# Side-chain substitutions in a minibinder for an ESAT-6-like protein

A helical surface that mixes leucine, isoleucine and methionine with charged and polar residues poses a chemical problem: a binder must cover the nonpolar patches without stranding polar groups away from water. Here the surface belongs to an ESAT-6-like protein from an unclassified Microbacterium, and the binder has 69 residues. All structures and binding effects are model predictions, and experiments might show otherwise.

Target sequence: MSDLRVTPESLHAAAGRLRAESGRIDAALSGLDAEVSRLRGEWEGTAQVAYNNAQQQWSATLEQMRDALHRISTATDNIADDYVTADRASAARFG

Starting binder: SEMVELFLRPVRALKDLVKAAGGHEELKREALSYGEIIAKALSKQGDEESKKVAEEGVESFKKVLPANS

Modelled complex:
């Protein structure tokens, strides 16, 4: 099949993949934070200032990416739950 | 590069999600917003490869979304 069917299972699976990608970004943030902490004791002057500025931009961007993927994952799970709820209501009428 | 792949992997997952979700406008809007975050971040790097990757990512989202911004 070229397209996924809209099912609660397929939506939860898609949400899981997004959460996994958000987790990879979170790991990248943790790695950057650890490196910055290590280097603060070793560097002085202009090089440290330039590195810190670049690091802050990356951290902010990665946080935005992580948060967006998490929001999308949560919304996808909620939509899947809505399908289950609607299906239960229909089943109760027929069932 | 590893950084480029970090940005691109979620693009592919989001494309699959948008196809799976059908016409859910909230999910489409969030996916486009994510693409714009990537494009802005990569354009700040000044690297032509990163800018091209960001542009391709945004275009990929636009292909699966309605034409409104």
């Amino acid at each position: 099949m070229s397209d996924l069917r809209v099912t609660p299972e397929s939506l939860h699976a898609a949400a899981g993949r997004l959460r996994a990608e958000s987790g990879r970004i979170d790991a990248a943030l943790s790695g950057l934070d650890a490196e910055v902490s290590r280097l603060r004791g070793e560097w002085e002057g202009t090089a440290q200032v330039a590195y810190n500025n670049a690091q802050q931009q990356w951290s902010a961007t990665l946080e935005q990416m992580r948060d967006a993927l998490h929001r999308i994952s949560t919304a996808t799970d909620n939509i899947a739950d809505d399908y289950v709820t609607a299906d239960r209501a229909s089943a109760a009428r027929f069932g | 590069s590893e950084m480029v792949e970090l940005f691109l992997r979620p693009v592919r997952a989001l494309k699959d999600l948008v196809k799976a979700a059908g016409g859910h406008e909230e999910l489409k809007r969030e996916a486009l917003s994510y693409g714009e975050i990537i494009a802005k971040a990569l354009s700040k790097q000044g690297d032509e490869e990163s800018k091209k990757v960001a542009e391709e990512g945004v275009e990929s989202f636009k292909k699966v979304l309605p034409a409104n911004s």

## 1. Y34S

Tyr34, in the binder's second helix, rests against target Met65, Ala68 and Leu69. Replacing it with serine is predicted to help binding, and Y34S is kept. Serine only grazes target Ala68 and Ile72, but binder Ala13, Leu17 and Ala20 gain contacts with target Leu18, Ile72 and Ser10, respectively. Removing the bulky ring may let the first helix settle closer.

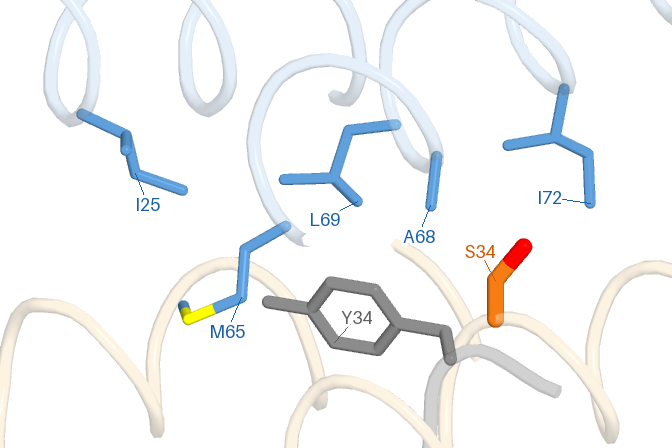
Y34S near target Met65, Ala68, Leu69 and Ile72, with the old side chain gray, the new one orange and target residues blue. These views use one predicted model apiece and draw its polar contacts as dashes; the text goes by what most predictions agree on, which may be fewer bonds.

## 2. P10G, A13I and A31L

Binder Pro10 contacts target Glu21 and Leu69, Ala13 meets target Arg17 and Leu18, and Ala31 brushes target Ile72. With these three substitutions, predicted binding weakens sharply, and the mutant is dropped. No reliable complex emerges. Glycine may loosen the helix, or the larger side chains may crowd the interface, but their effects cannot be separated.

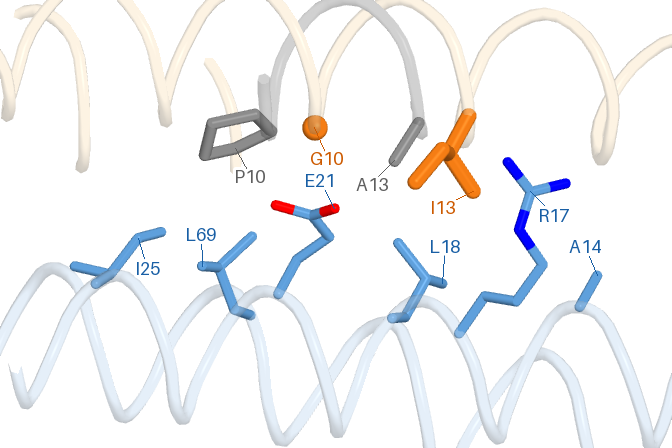
A13I and P10G near target Arg17, Leu18, Glu21 and Leu69.

## 3. I38L

Binder Ile38 lies against target Met65 and Leu69. Under I38L, the modelled interface becomes stronger, and the substitution is retained. Leucine keeps both partners, while binder Met3 gains target Thr61, Leu62 and Met65. Moving the branch away from the backbone probably suits the helix and eases neighboring packing.

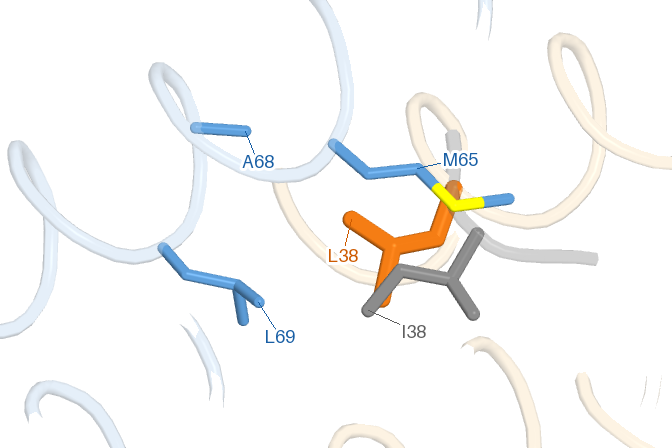
I38L beside target Met65, Ala68 and Leu69.

## 4. L6F, H24Y and E30I

Binder Leu6 touches target Ile25, loop residue His24 covers target Ile79 and Tyr83, and Glu30 skims target Ile72 and Ala75. Where these substitutions are made, predicted affinity falls steeply, so none is kept. The binder's placement becomes uncertain. The larger rings may not fit, although no contacts are available to test this.

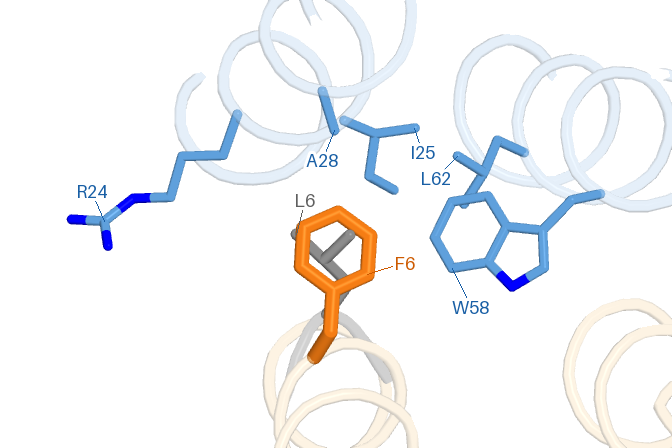
L6F near target Arg24, Ile25, Trp58 and Leu62.

## 5. K44R

Binder Lys44 makes only marginal contact with target Gln64. Arginine does not appreciably change predicted binding, and lysine stays. The new side chain carries the same charge and remains just as peripheral, which likely explains the result.

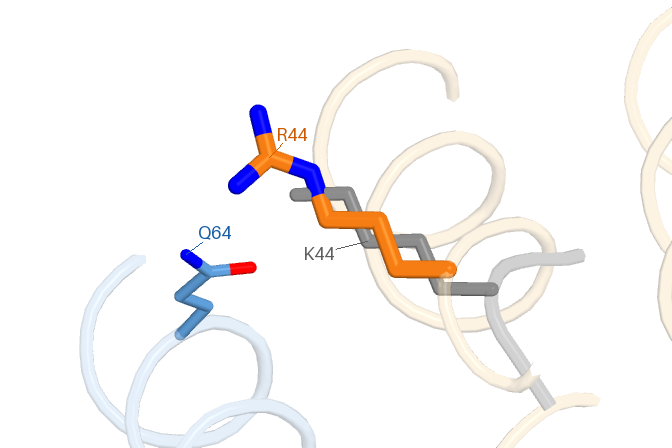
K44R beside target Gln64.

## 6. L17A

Leu17, in the binder's first helix, sits among target Ala14, Leu18, Ile72 and Thr76. With L17A, computed binding weakens greatly, and leucine is retained. Alanine reaches only target Leu18, and binder Met3 loses its contacts with target Thr61, Leu62 and Met65. A methyl group appears too short to bridge the two target helices.

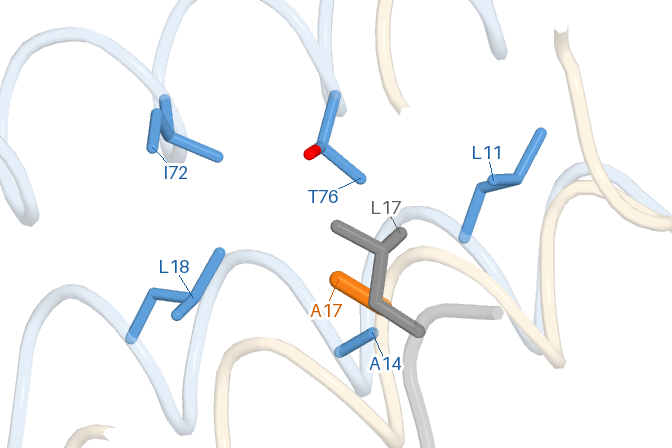
L17A among target Ala14, Leu18, Ile72 and Thr76.

## 7. L14D, E30Y and L42A

Binder Leu14 contacts target Leu18 and Ile72, Glu30 lies near target Ile72 and Ala75, and Leu42 touches target Met65. Under these substitutions, the interface is expected to become far weaker, and the mutant is discarded. It yields no dependable binding geometry. Burying aspartate against nonpolar residues is a plausible cause, though it is not tested alone.

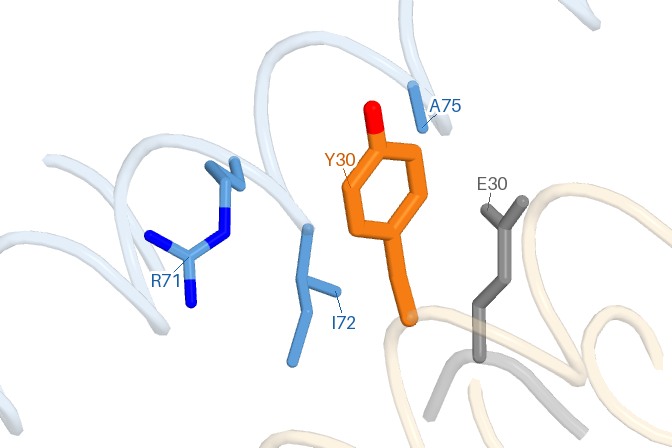
E30Y near target Arg71, Ile72 and Ala75.

## 8. A21S, A31V and L38G

Binder Ala21 grazes target Val6 and Leu11, Ala31 grazes target Ile72, and Leu38 rests on target Met65 and Leu69. Where all three are replaced, modelled affinity drops markedly, and the best design so far stands. Ser21 and Val31 remain marginal, Gly38 scarcely reaches target Met65, and binder Met3 loses packing. Glycine may destabilize the second helix, but the other substitutions could contribute.

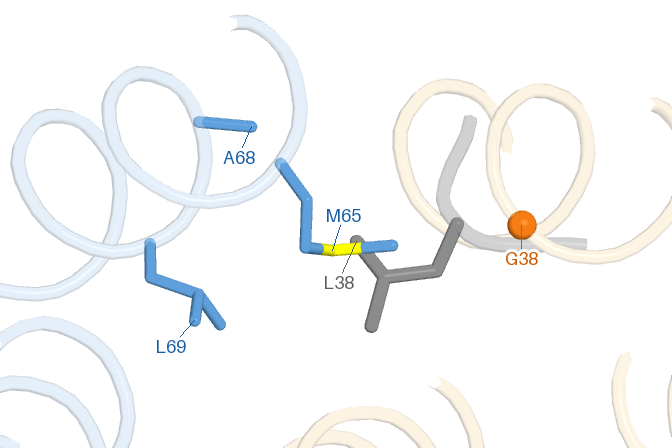
L38G beside target Met65, Ala68 and Leu69.

## 9. P10A

Binder Pro10 lies within the first helix, against target Glu21 and Leu69. Alanine here is predicted to help binding and is carried forward. It retains the Leu69 contact, and binder Leu6 gains target Arg24, although some packing elsewhere is lost. The likely benefit is a more regular helix: alanine supplies the backbone NH that proline lacks, without glycine's flexibility.

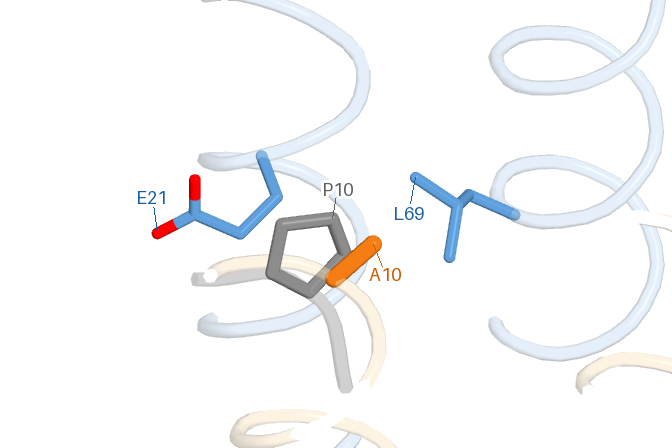
P10A beside target Glu21 and Leu69.

## 10. E2I

Glu2, at the start of the binder's first helix, lightly touches target Ala28. With E2I, predicted binding holds steady, and the substitution is not adopted. Isoleucine lies against target Trp58, but nonpolar contact at this edge apparently adds little.

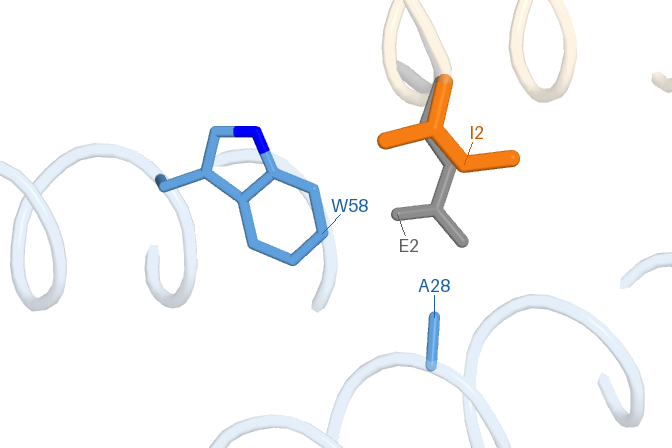
E2I near target Ala28 and Trp58.

## 11. H24N, I37V and P66A

Binder His24 covers target Ile79 and Tyr83, Ile37 meets target Ala68, and Pro66, in the third helix, has no lasting target contact. Under these substitutions, the computed interface becomes stronger, and all three are kept. Asn24 forms a backbone hydrogen bond with target Asp3 and a hydrogen bond to target Tyr83. Val37 still meets Ala68, Ala66 stays clear of the target, and binder Lys44 gains a backbone hydrogen bond with target Gln57. The new polar contacts may explain the gain, but no substitution is isolated.

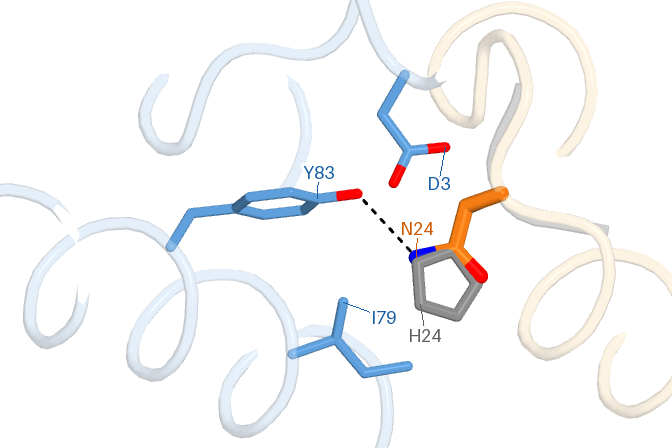
H24N near target Asp3, Ile79 and Tyr83.

## 12. L17K

Binder Leu17 still occupies the site formed by target Ala14, Leu18, Ile72 and Thr76. Where L17K is made, predicted affinity plunges, so leucine again stays. No credible complex is obtained. Lysine has the length that alanine lacks, but its charge is probably costly to bury here.

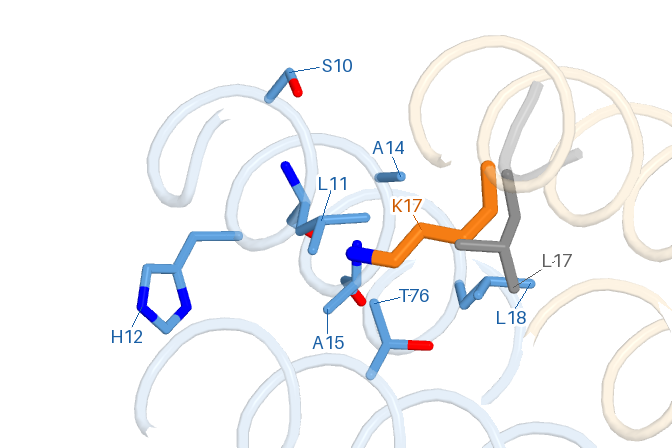
L17K laid onto the earlier design's pose, near target Leu11, Ala14, Leu18 and Thr76.

## 13. M3Q, A13L and L38A

Binder Met3 contacts target Trp58, Thr61 and Leu62, Ala13 touches target Leu18, and Leu38 meets target Met65 and Leu69. The combination leaves predicted binding essentially unchanged and is set aside. Gln3 keeps methionine's partners, Leu13 extends to target Arg17 and Glu21, and Ala38 only brushes target Met65. The salt bridge from binder Asp16 to target Arg17 disappears. Gains may offset losses, and a large residue at binder position 38 is evidently not essential in this combination.

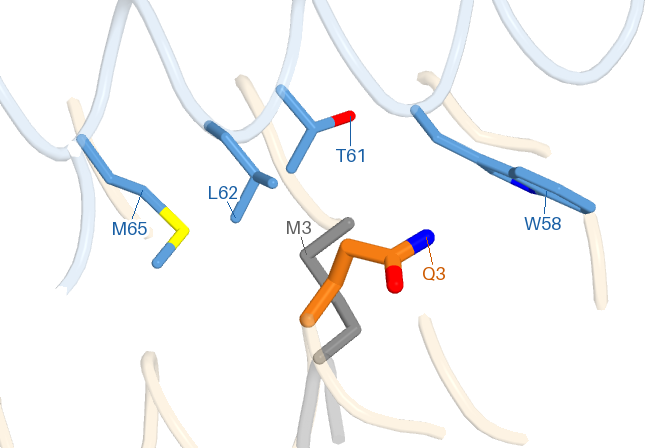
M3Q near target Trp58, Thr61, Leu62 and Met65.

## 14. A20M

Binder Ala20 sits against target Ser10. With A20M, modelled binding stays about level, and alanine remains. Methionine finds no additional partner, suggesting that its extra length goes unused.

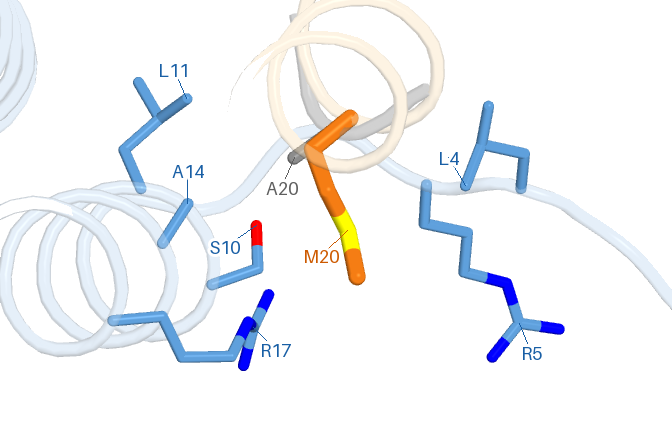
A20M near target Ser10, Leu11 and Ala14.

## 15. N24V, E30V and Q45N

Binder Asn24 hydrogen-bonds with target Asp3 and Tyr83, and Glu30 skims target Ile72, Ala75 and Ile79. Binder Gln45 hydrogen-bonds to target Thr61 and the backbone of target Gln57. Under these substitutions, the predicted interface becomes weaker, and the mutant is dropped. Val24 packs against target Val6 and Tyr83 and Val30 against target Ile72, while the shorter Asn45 only grazes its neighbors. The added nonpolar contact seems not to repay the lost hydrogen bonds.

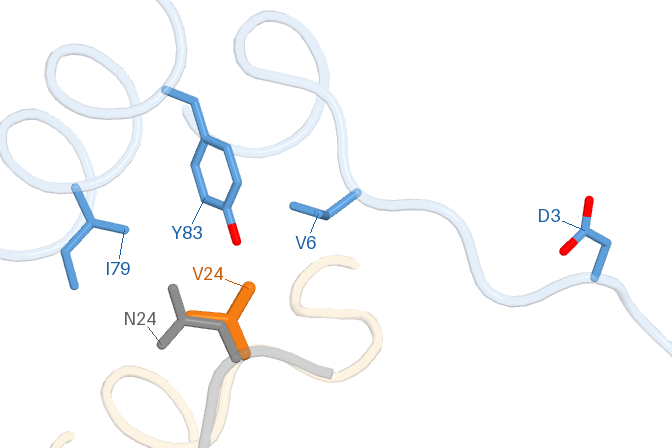
N24V near target Asp3, Val6, Ile79 and Tyr83.

## 16. A20G, K44Q and Q45K

Binder Ala20 touches target Ser10, Lys44 has a backbone hydrogen bond with target Gln57, and Gln45 bonds to target Gln57 and Thr61. Where these substitutions are made, computed affinity slips, and they are not retained. Gly20 and Gln44 make only faint contacts, and Lys45 lies against target Trp58. Binder Leu17 also loses target Ala14 and Leu18. Lost hydrogen bonds and looser packing could both contribute.

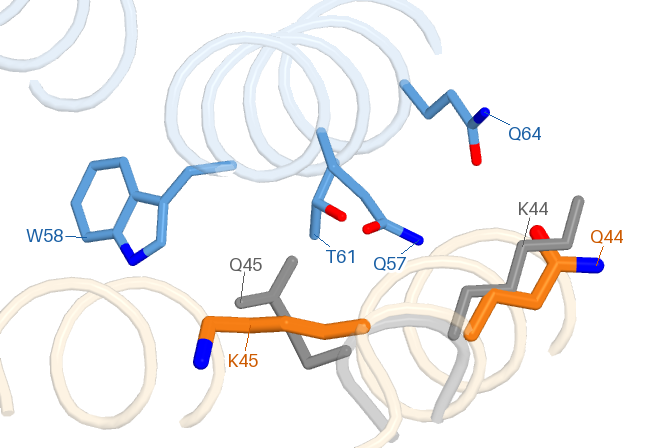
Q45K and K44Q near target Gln57, Trp58, Thr61 and Gln64.

## What the predictions favor

The best design overall is mutant 11, carrying P10A, H24N, Y34S, I37V, I38L and P66A. Its interface is modelled with confidence, and it is predicted to bind far better than the starting design.

Final binder: SEMVELFLRAVRALKDLVKAAGGNEELKREALSSGEVLAKALSKQGDEESKKVAEEGVESFKKVLAANS

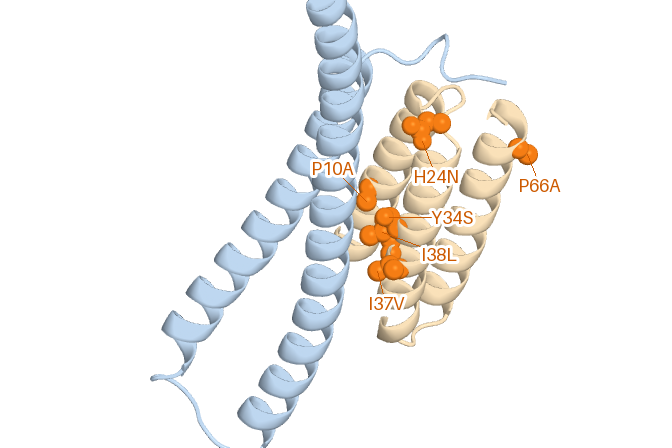
The final complex, with the target pale blue, the binder pale orange and side chains that differ from the start as orange spheres.

The predictions favor a nonpolar center, with binder Leu17 spanning target Ala14, Leu18, Ile72 and Thr76, and binder Leu14 alongside. Leucine is preferred to isoleucine at binder position 38, facing target Met65 and Leu69. Small residues suit the positions nearby: alanine over proline at 10, and serine over tyrosine at 34.

Hydrogen bonds appear useful at the ends of the interface, from binder Asn24 to target Asp3 and Tyr83 and from binder Gln45 to target Gln57 and Thr61, although this evidence comes from combined substitutions. Extra nonpolar bulk at binder positions 2 and 20 offers no predicted gain.

The clearest things to avoid are alanine and lysine at binder position 17. Less directly, the predictions also argue against charge at position 14 and glycine in the helices that face the target.